The Listeria DUF3116 domain-containing protein poses a problem of mixed chemistry. At this site, aromatic side chains lie among acidic residues and polar backbone groups, so a binder must cover nonpolar surface while replacing the hydrogen bonds to water that the polar groups give up. All structures and binding outcomes here come from computation, not measurement.

Target sequence: MERPTEAVIYQILSRTEDANATMDHLMYERMSFPGAKSFTKNQLLFAVYWLEENEFVFRSTDGRTTRYFRTTKGNAKLAETERIHLNMTK

Starting nanobody (VHH): DVQLVESGGGLVQAGGSLRLSCAASGFTFDKGLMYWGRQAPGKGREWVSGIYLSTGVTAYASSVKGRFTISRDNAKNTLYLQMNNLKPEDTALYYCVKVKGGRGVAGLDDDAAGYWGQGTQVTVSS

Here is the predicted structure of the unmutated complex.
């Protein structure tokens, strides 16, 4: 599958500040992502999977709840995507 | 057989330091994820810090960032947690986890079935 857009990367990474970034929360929040009319649950799962594969987030699960933590590599990526995001909104 | 044995816990004054070790056997440190968790009396489990074994990429819970450092020694199959500036709220049973299986794949999200140590007690007195 193709990598997620920089906008989607920014939206996910910006929400992974603390241990409270759960899959359920991201599933709900996806409704407000840019282009959200067509952004499906499967597209979100793929985007999170891609972020995890590239070690931008660390997945942890404790029984029933999966949480995502931004890594040091993810922090750098967030800064990069934030710059791109600001340029896209000007 | 995978085994994880934590050590290095104990009683320490607030402001002090401890270094926890997690000795692993039954697998080599060449890929996958490991993390430290903790459980305070009467509270749920809290994820503390994690590391990607192959790359050394780390992550920290905000409550410990800047005070705790996760590391590993692949030659010794040992995971470490250096804990500095300890506070009474850090009091907990600390345990290491080796995440089992693939990540984020095909709805098989079986991280709760990872390999777990028995834990080592850290008690921080004021």
């Amino acid at each position: 599958m193709e990598r997620p857009t920089e906008a989607v990367i920014y939206q996910i990474l910006s929400r992974t500040e603390d241990a409270n970034a759960t899959m359920d929360h991201l599933m709900y929040e996806r409704m407000s992502f840019p282009g959200a009319k067509s952004f499906t649950k499967n597209q979100l799962l793929f985007a999170v999977y891609w972020l995890e594969e590239n070690e931008f987030v660390f997945r942890s699960t404790d029984g029933r709840t999966t949480r995502y933590f931004r890594t040091t590599k993810g922090n750098a990526k967030l800064a990069e995507t934030e710059r791109i995001h600001l340029n896209m909104t000007k | 057989d995978v085994q994880l044995v934590e050590s290095g816990g104990g009683l320490v004054q607030a402001g002090g330091s401890l270094r926890l070790s997690c000795a692993a056997s039954g697998f080599t440190f060449d890929k996958g994820l490991m993390y430290w968790g903790r459980q305070a009396p009467g509270k749920g489990r809290e994820w503390v810090s994690g590391i990607y074994l192959s790359t050394g990429v780390t992550a920290y819970a905000s409550s410990v960032k800047g005070r705790f450092t996760i590391s590993r020694d692949n030659a010794k199959n040992t995971l470490y947690l250096q804990m500095n500036n300890l506070k009474p709220e850090d009091t907990a049973l600390y345990y290491c986890v080796k995440v089992k299986g693939g990540r984020g794949v095909a709805g098989l999200d079986d991280d709760a079935a990872g390999y777990w140590g028995q834990g080592t007690q850290v008690t921080v007195s004021s």

Numbering is sequential along each chain, not by an antibody scheme. At the start, binder L33, Y35, W47, Y52 and A59 surround target F58. The CDR2 loop also hydrogen-bonds to target E55, V57 and T72, while framework R45 forms a salt bridge with target D62. Each variant is compared with the template, the best design so far.

## Variant 1

With T55S in CDR2 and A106S in CDR3, predicted affinity increases, and this becomes the template. Serine keeps the hydrogen bond to target E55 but gives up threonine's packing, while S106 just grazes target R59. Elsewhere, binder Y35 gains a hydrogen bond to the backbone of target T61, and binder R103 settles against target E53. Neither mutation can be credited alone.

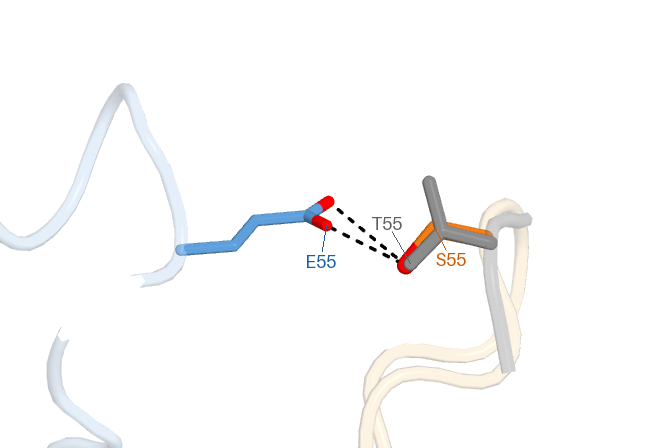
T55S beside target E55, with the old side chain gray, the new one orange and the target blue. Only one of the repeated predictions is pictured each time, with dashes for its possible hydrogen bonds; only those that persist from model to model count as bonds in the text.

## Variant 2

The CDR3 mutations R103I and V105E are predicted to destabilize the complex greatly. In the template, R103 lies against target E52 and forms a salt bridge with target E53, while V105 brushes target R59. The variant has no reliable pose. Removing a positive charge and adding a negative one probably suits this acidic patch poorly.

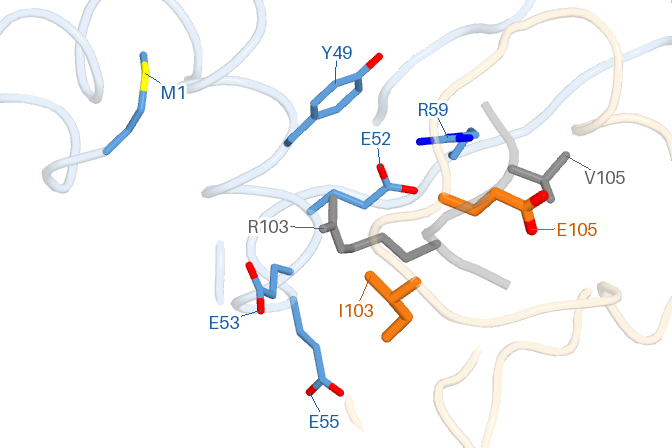
R103I and V105E with target E52, E53 and R59.

## Variant 3

D110N and D111G in CDR3 leave computed binding about the same, so the template stays. Both aspartates only skim target G63, and D110 also target T61. Afterward, N110 has no steady contact and G111 remains marginal, suggesting that these carboxylates contribute little.

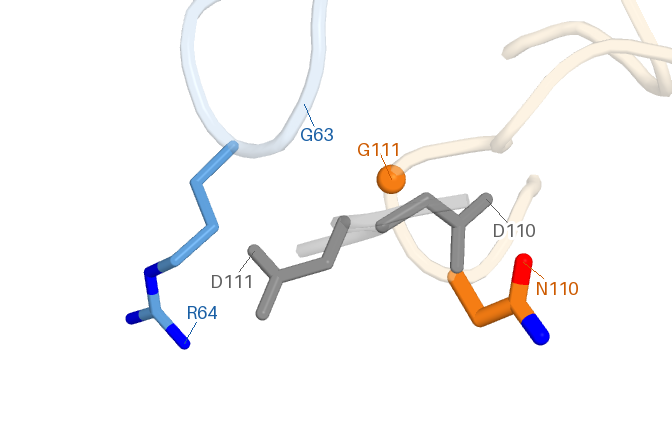
D110N and D111G with target G63 and R64.

## Variant 4

With the converse pair, D110G and D111N, predicted affinity is essentially unchanged, and neither mutation is kept. Binder position 110 again loses its light contacts, and 111 still skims target G63. The salt bridge from binder R45 to target D62 disappears, so it seems dispensable.

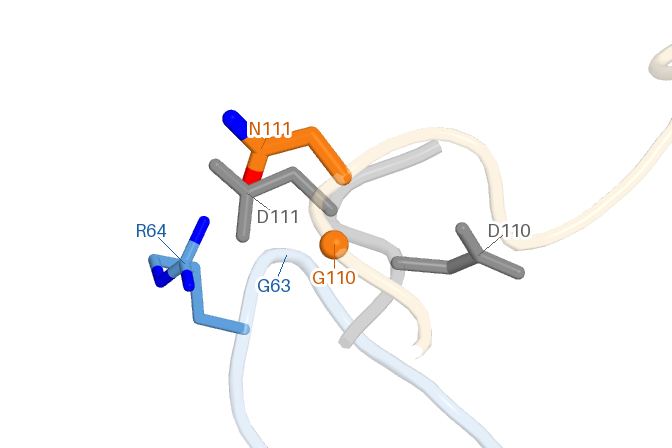
D110G and D111N with target G63 and R64.

## Variant 5

The CDR2 variant V57A is expected to be a stronger binder and becomes the template. Valine rests against target E55 and T71, whereas alanine meets target T71 and K73 in a shifted pose. Binder Y52 now reaches target T71, binder A59 contacts target F58, and binder S54 hydrogen-bonds to target E55.

In exchange, binder Y35 loses target F58 and T61, and the R45 salt bridge breaks. The smaller side chain plausibly lets CDR2 seat better, outweighing those losses.

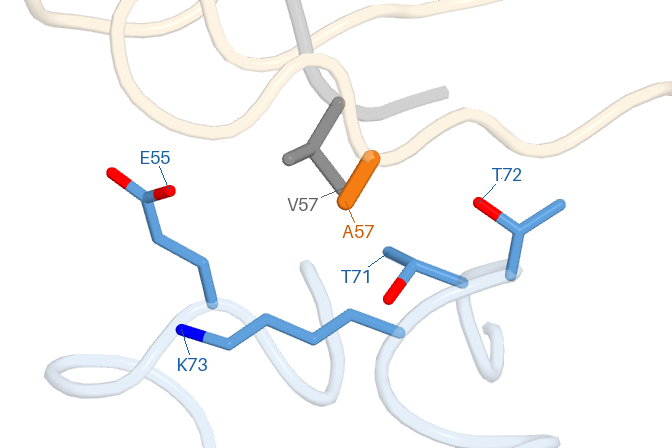
V57A with target E55, T71, T72 and K73.

## Variant 6

Computed binding goes down sharply with S55R and A57G in CDR2. The template's S55 hydrogen-bonds to target E55, and its A57 lies against target T71 and K73; the variant cannot be placed confidently. Arginine may be too bulky despite its complementary charge, and glycine removes the packing methyl group.

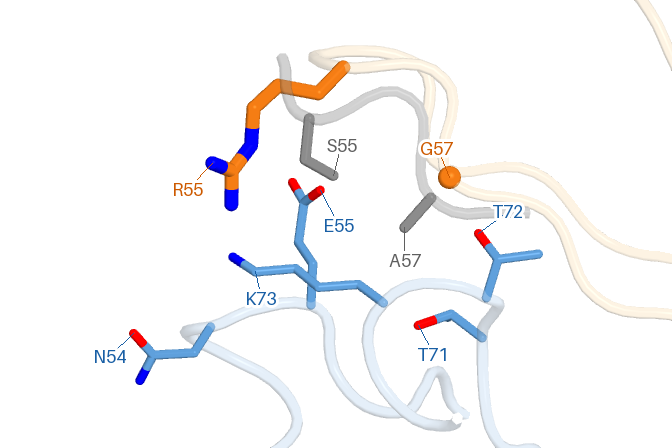
S55R and A57G with target E55, T71 and K73.

## Variant 7

Y52N and A59Y in CDR2 are expected to give a much weaker binder. Y52 normally contacts target E55, F58 and T71 and hydrogen-bonds to the backbone of target V57, while A59 sits against target F58. No dependable pose emerges. Asparagine may leave a gap, or the new tyrosine may crowd its neighbors.

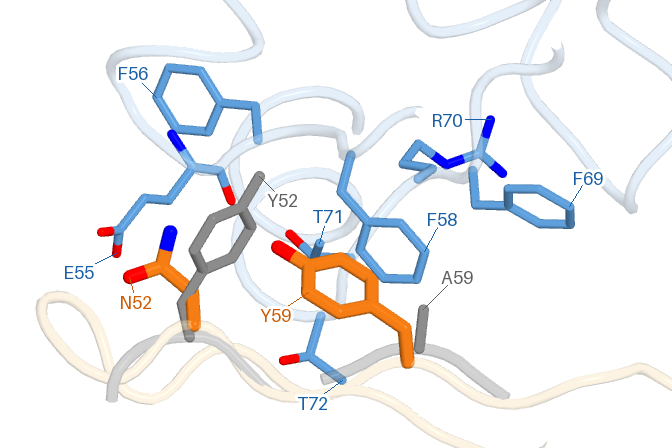
Y52N and A59Y laid onto the template's pose, with target E55, F58, F69 and T71.

## Variant 8

S55G and G56F in CDR2 produce a large decrease in predicted affinity. The first removes the hydroxyl that bonds to target E55, and the second puts a ring where glycine grazes target T72. The pose is uncertain, but moving a glycine could also disturb the loop's turn.

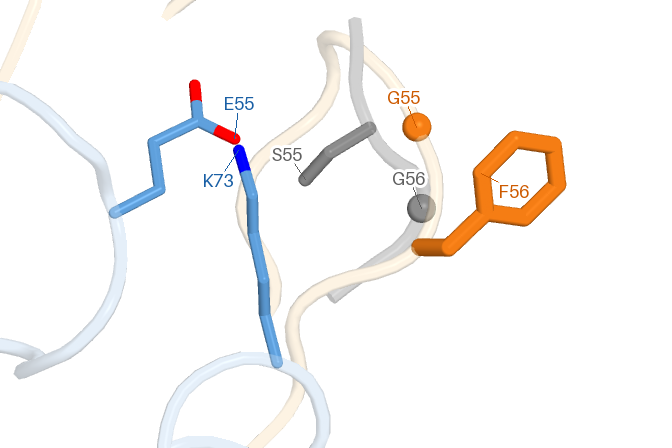
S55G and G56F with target E55 and K73.

## Variant 9

Together, G50L and Y52T in CDR2 are predicted to destabilize the complex severely, leaving no trustworthy pose. G50 lies at the margin of target F58, where leucine may not fit. Threonine is probably too short to replace tyrosine's packing and its bond to the backbone of target V57.

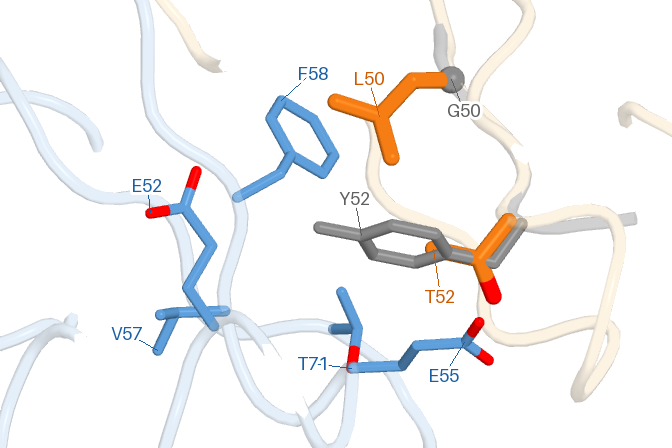
G50L and Y52T laid onto the template's pose, with target E55, V57, F58 and T71.

## Variant 10

When Y52R in CDR2 accompanies G107N in CDR3, computed binding falls steeply. G107 makes only glancing contact with target T61, whereas Y52 is central, so the lost ring is the likelier cause. Without a credible pose, this remains an inference.

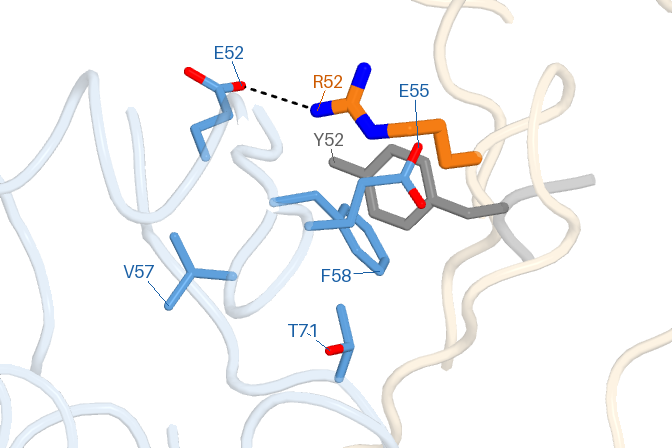
Y52R with target E52, E55, V57, F58 and T71.

## Variant 11

Predicted affinity decreases with G104D and the reversion S106A in CDR3. Before and after, these positions only brush target R59 and T61, respectively. Between them, however, binder V105 loses its backbone hydrogen bond to target R59, suggesting that the mutations act through loop shape.

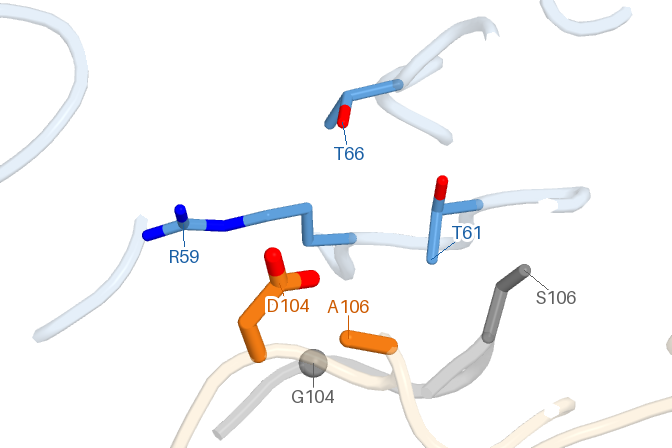
G104D and S106A with target R59, T61 and T66, the template laid onto the variant's pose.

## Variant 12

L33I in CDR1 and A112S in CDR3 are predicted to stabilize the complex, and both enter the template. Isoleucine contacts target F58 as leucine does, and position 112 has no steady contact either way.

The differences appear elsewhere. Binder Y52 gains packing with target V57, and binder A59 with target F69. Binder V105 leaves target F58, and its backbone bond to target R59 passes to binder S106. The benefit therefore seems indirect, and cannot be assigned to one mutation.

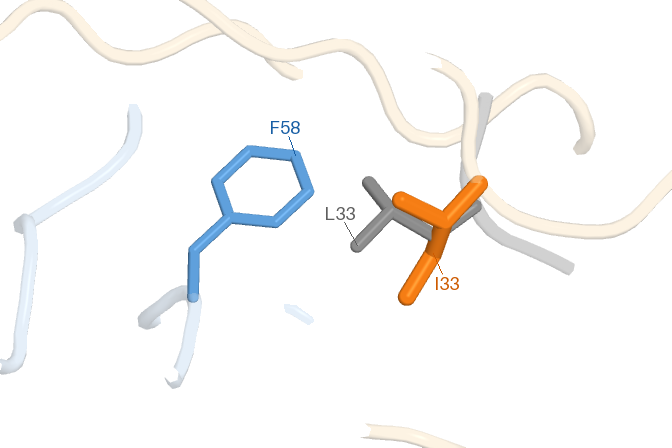
L33I beside target F58.

## Variant 13

With A59D alone in CDR2, computed binding goes far down. Alanine nestles among target F58, F69 and T71, while the aspartate variant finds no reliable pose. A carboxylate here would probably shed its water without gaining a compensating partner.

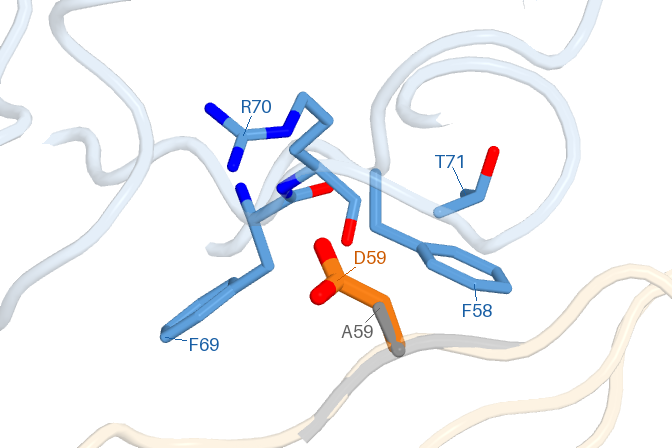
A59D laid onto the template's pose, with target F58, F69, R70 and T71.

## Variant 14

T58I in CDR2 and G107R in CDR3 raise predicted affinity, and both are carried forward. Binder position 58 hydrogen-bonds to target T72 through its backbone, so isoleucine preserves that bonding while adding packing there. Arginine turns a glancing contact with target T61 into a fuller one. Either addition, or both, could explain the gain.

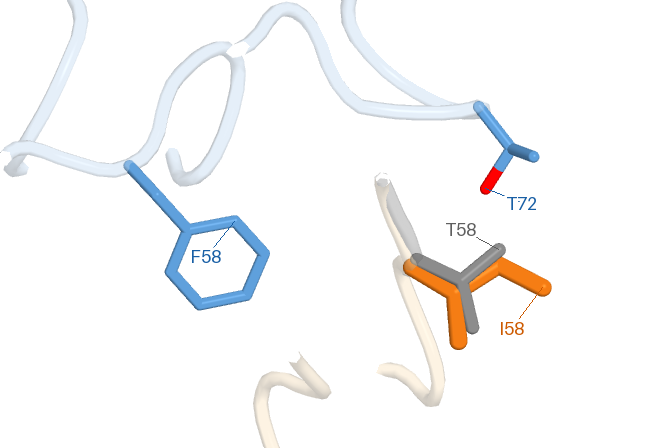
T58I with target F58 and T72.

## Variant 15

The variant carrying G56T in CDR2 and D109Y in CDR3 is expected to bind far more weakly. The pose shifts, although T56 grazes target T72 as glycine does. Y109 still lies against target D62 but lacks aspartate's hydrogen bond to the backbone of target G63. That loss may matter, as may the loss of glycine's flexibility.

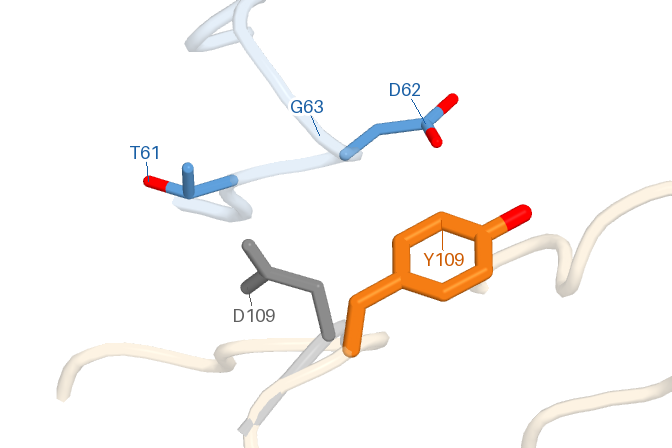
D109Y with target T61, D62 and G63.

## Variant 16

Pairing Y52R with S55T in CDR2 greatly lowers predicted affinity. No convincing pose remains to show what becomes of tyrosine's contacts or serine's bond to target E55. Threonine makes that bond in the starting design, so suspicion again falls on arginine at 52.

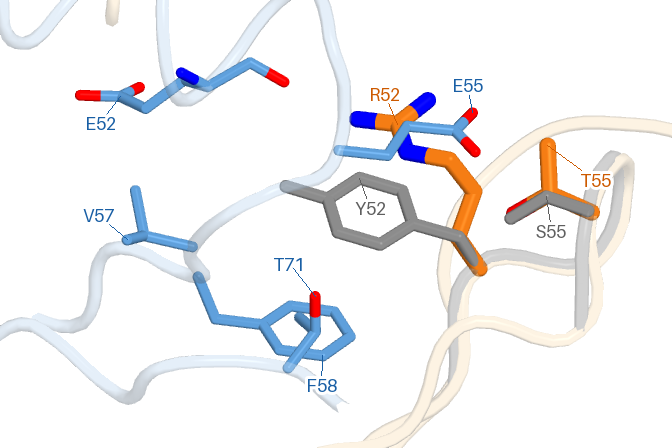
Y52R and S55T laid onto the template's pose, with target E55, V57, F58 and T71.

## Variant 17

Y52P by itself is predicted to destabilize the complex drastically, and its pose is unresolved. Proline can hardly reproduce tyrosine's reach across target E55, V57, F58 and T71 or its hydrogen bond, and may also distort CDR2. Here the loss traces to position 52 alone.

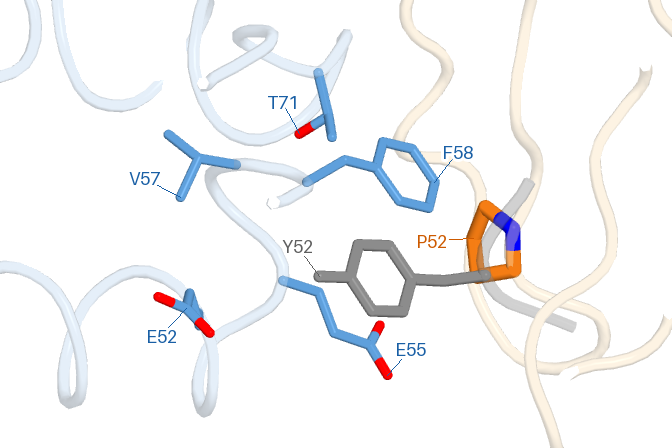
Y52P laid onto the template's pose, with target E55, V57, F58 and T71.

## What the target wants

The best design is variant 14, carrying L33I, T55S, V57A, T58I, A106S, G107R and A112S. It is expected to be a far stronger binder than the start, and its interface is predicted with confidence.

Final sequence: DVQLVESGGGLVQAGGSLRLSCAASGFTFDKGIMYWGRQAPGKGREWVSGIYLSSGAIAYASSVKGRFTISRDNAKNTLYLQMNNLKPEDTALYYCVKVKGGRGVSRLDDDSAGYWGQGTQVTVSS

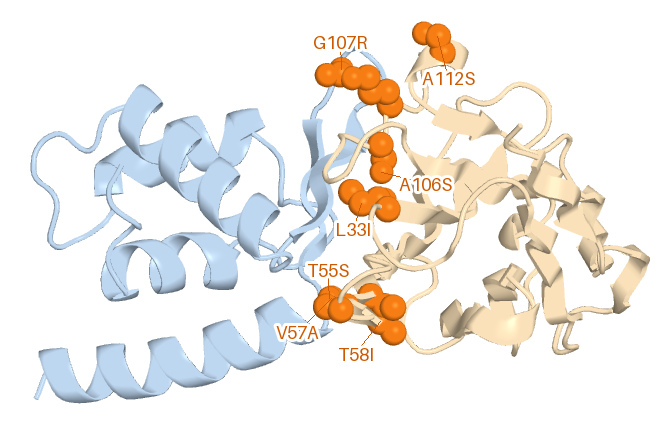
The final complex, with the target pale blue, the binder pale orange and side chains that differ from the start as orange spheres.

The predictions favor a nonpolar cradle for target F58, built from binder I33, W47, Y52 and A59. In CDR2, they favor tyrosine at 52, small nonpolar side chains at 57 and 59, and small hydroxyl-bearing ones at 54 and 55 to engage target E55.

Backbone hydrogen bonds flank this center, joining binder I58 to target T72 and binder S106 and L108 to the target strand bearing R59 and T61. The favored CDR3 also places R103 beside target E53, R107 against target T61, and D109 within bonding reach of target G63. Binder positions 110 and 111 appear tolerant.

The predictions argue most clearly against replacing binder Y52 or placing aspartate at 59. Less certainly, because the mutations come in pairs, they disfavor enlarging binder G50 or G56 and making positions 103 to 105 more acidic.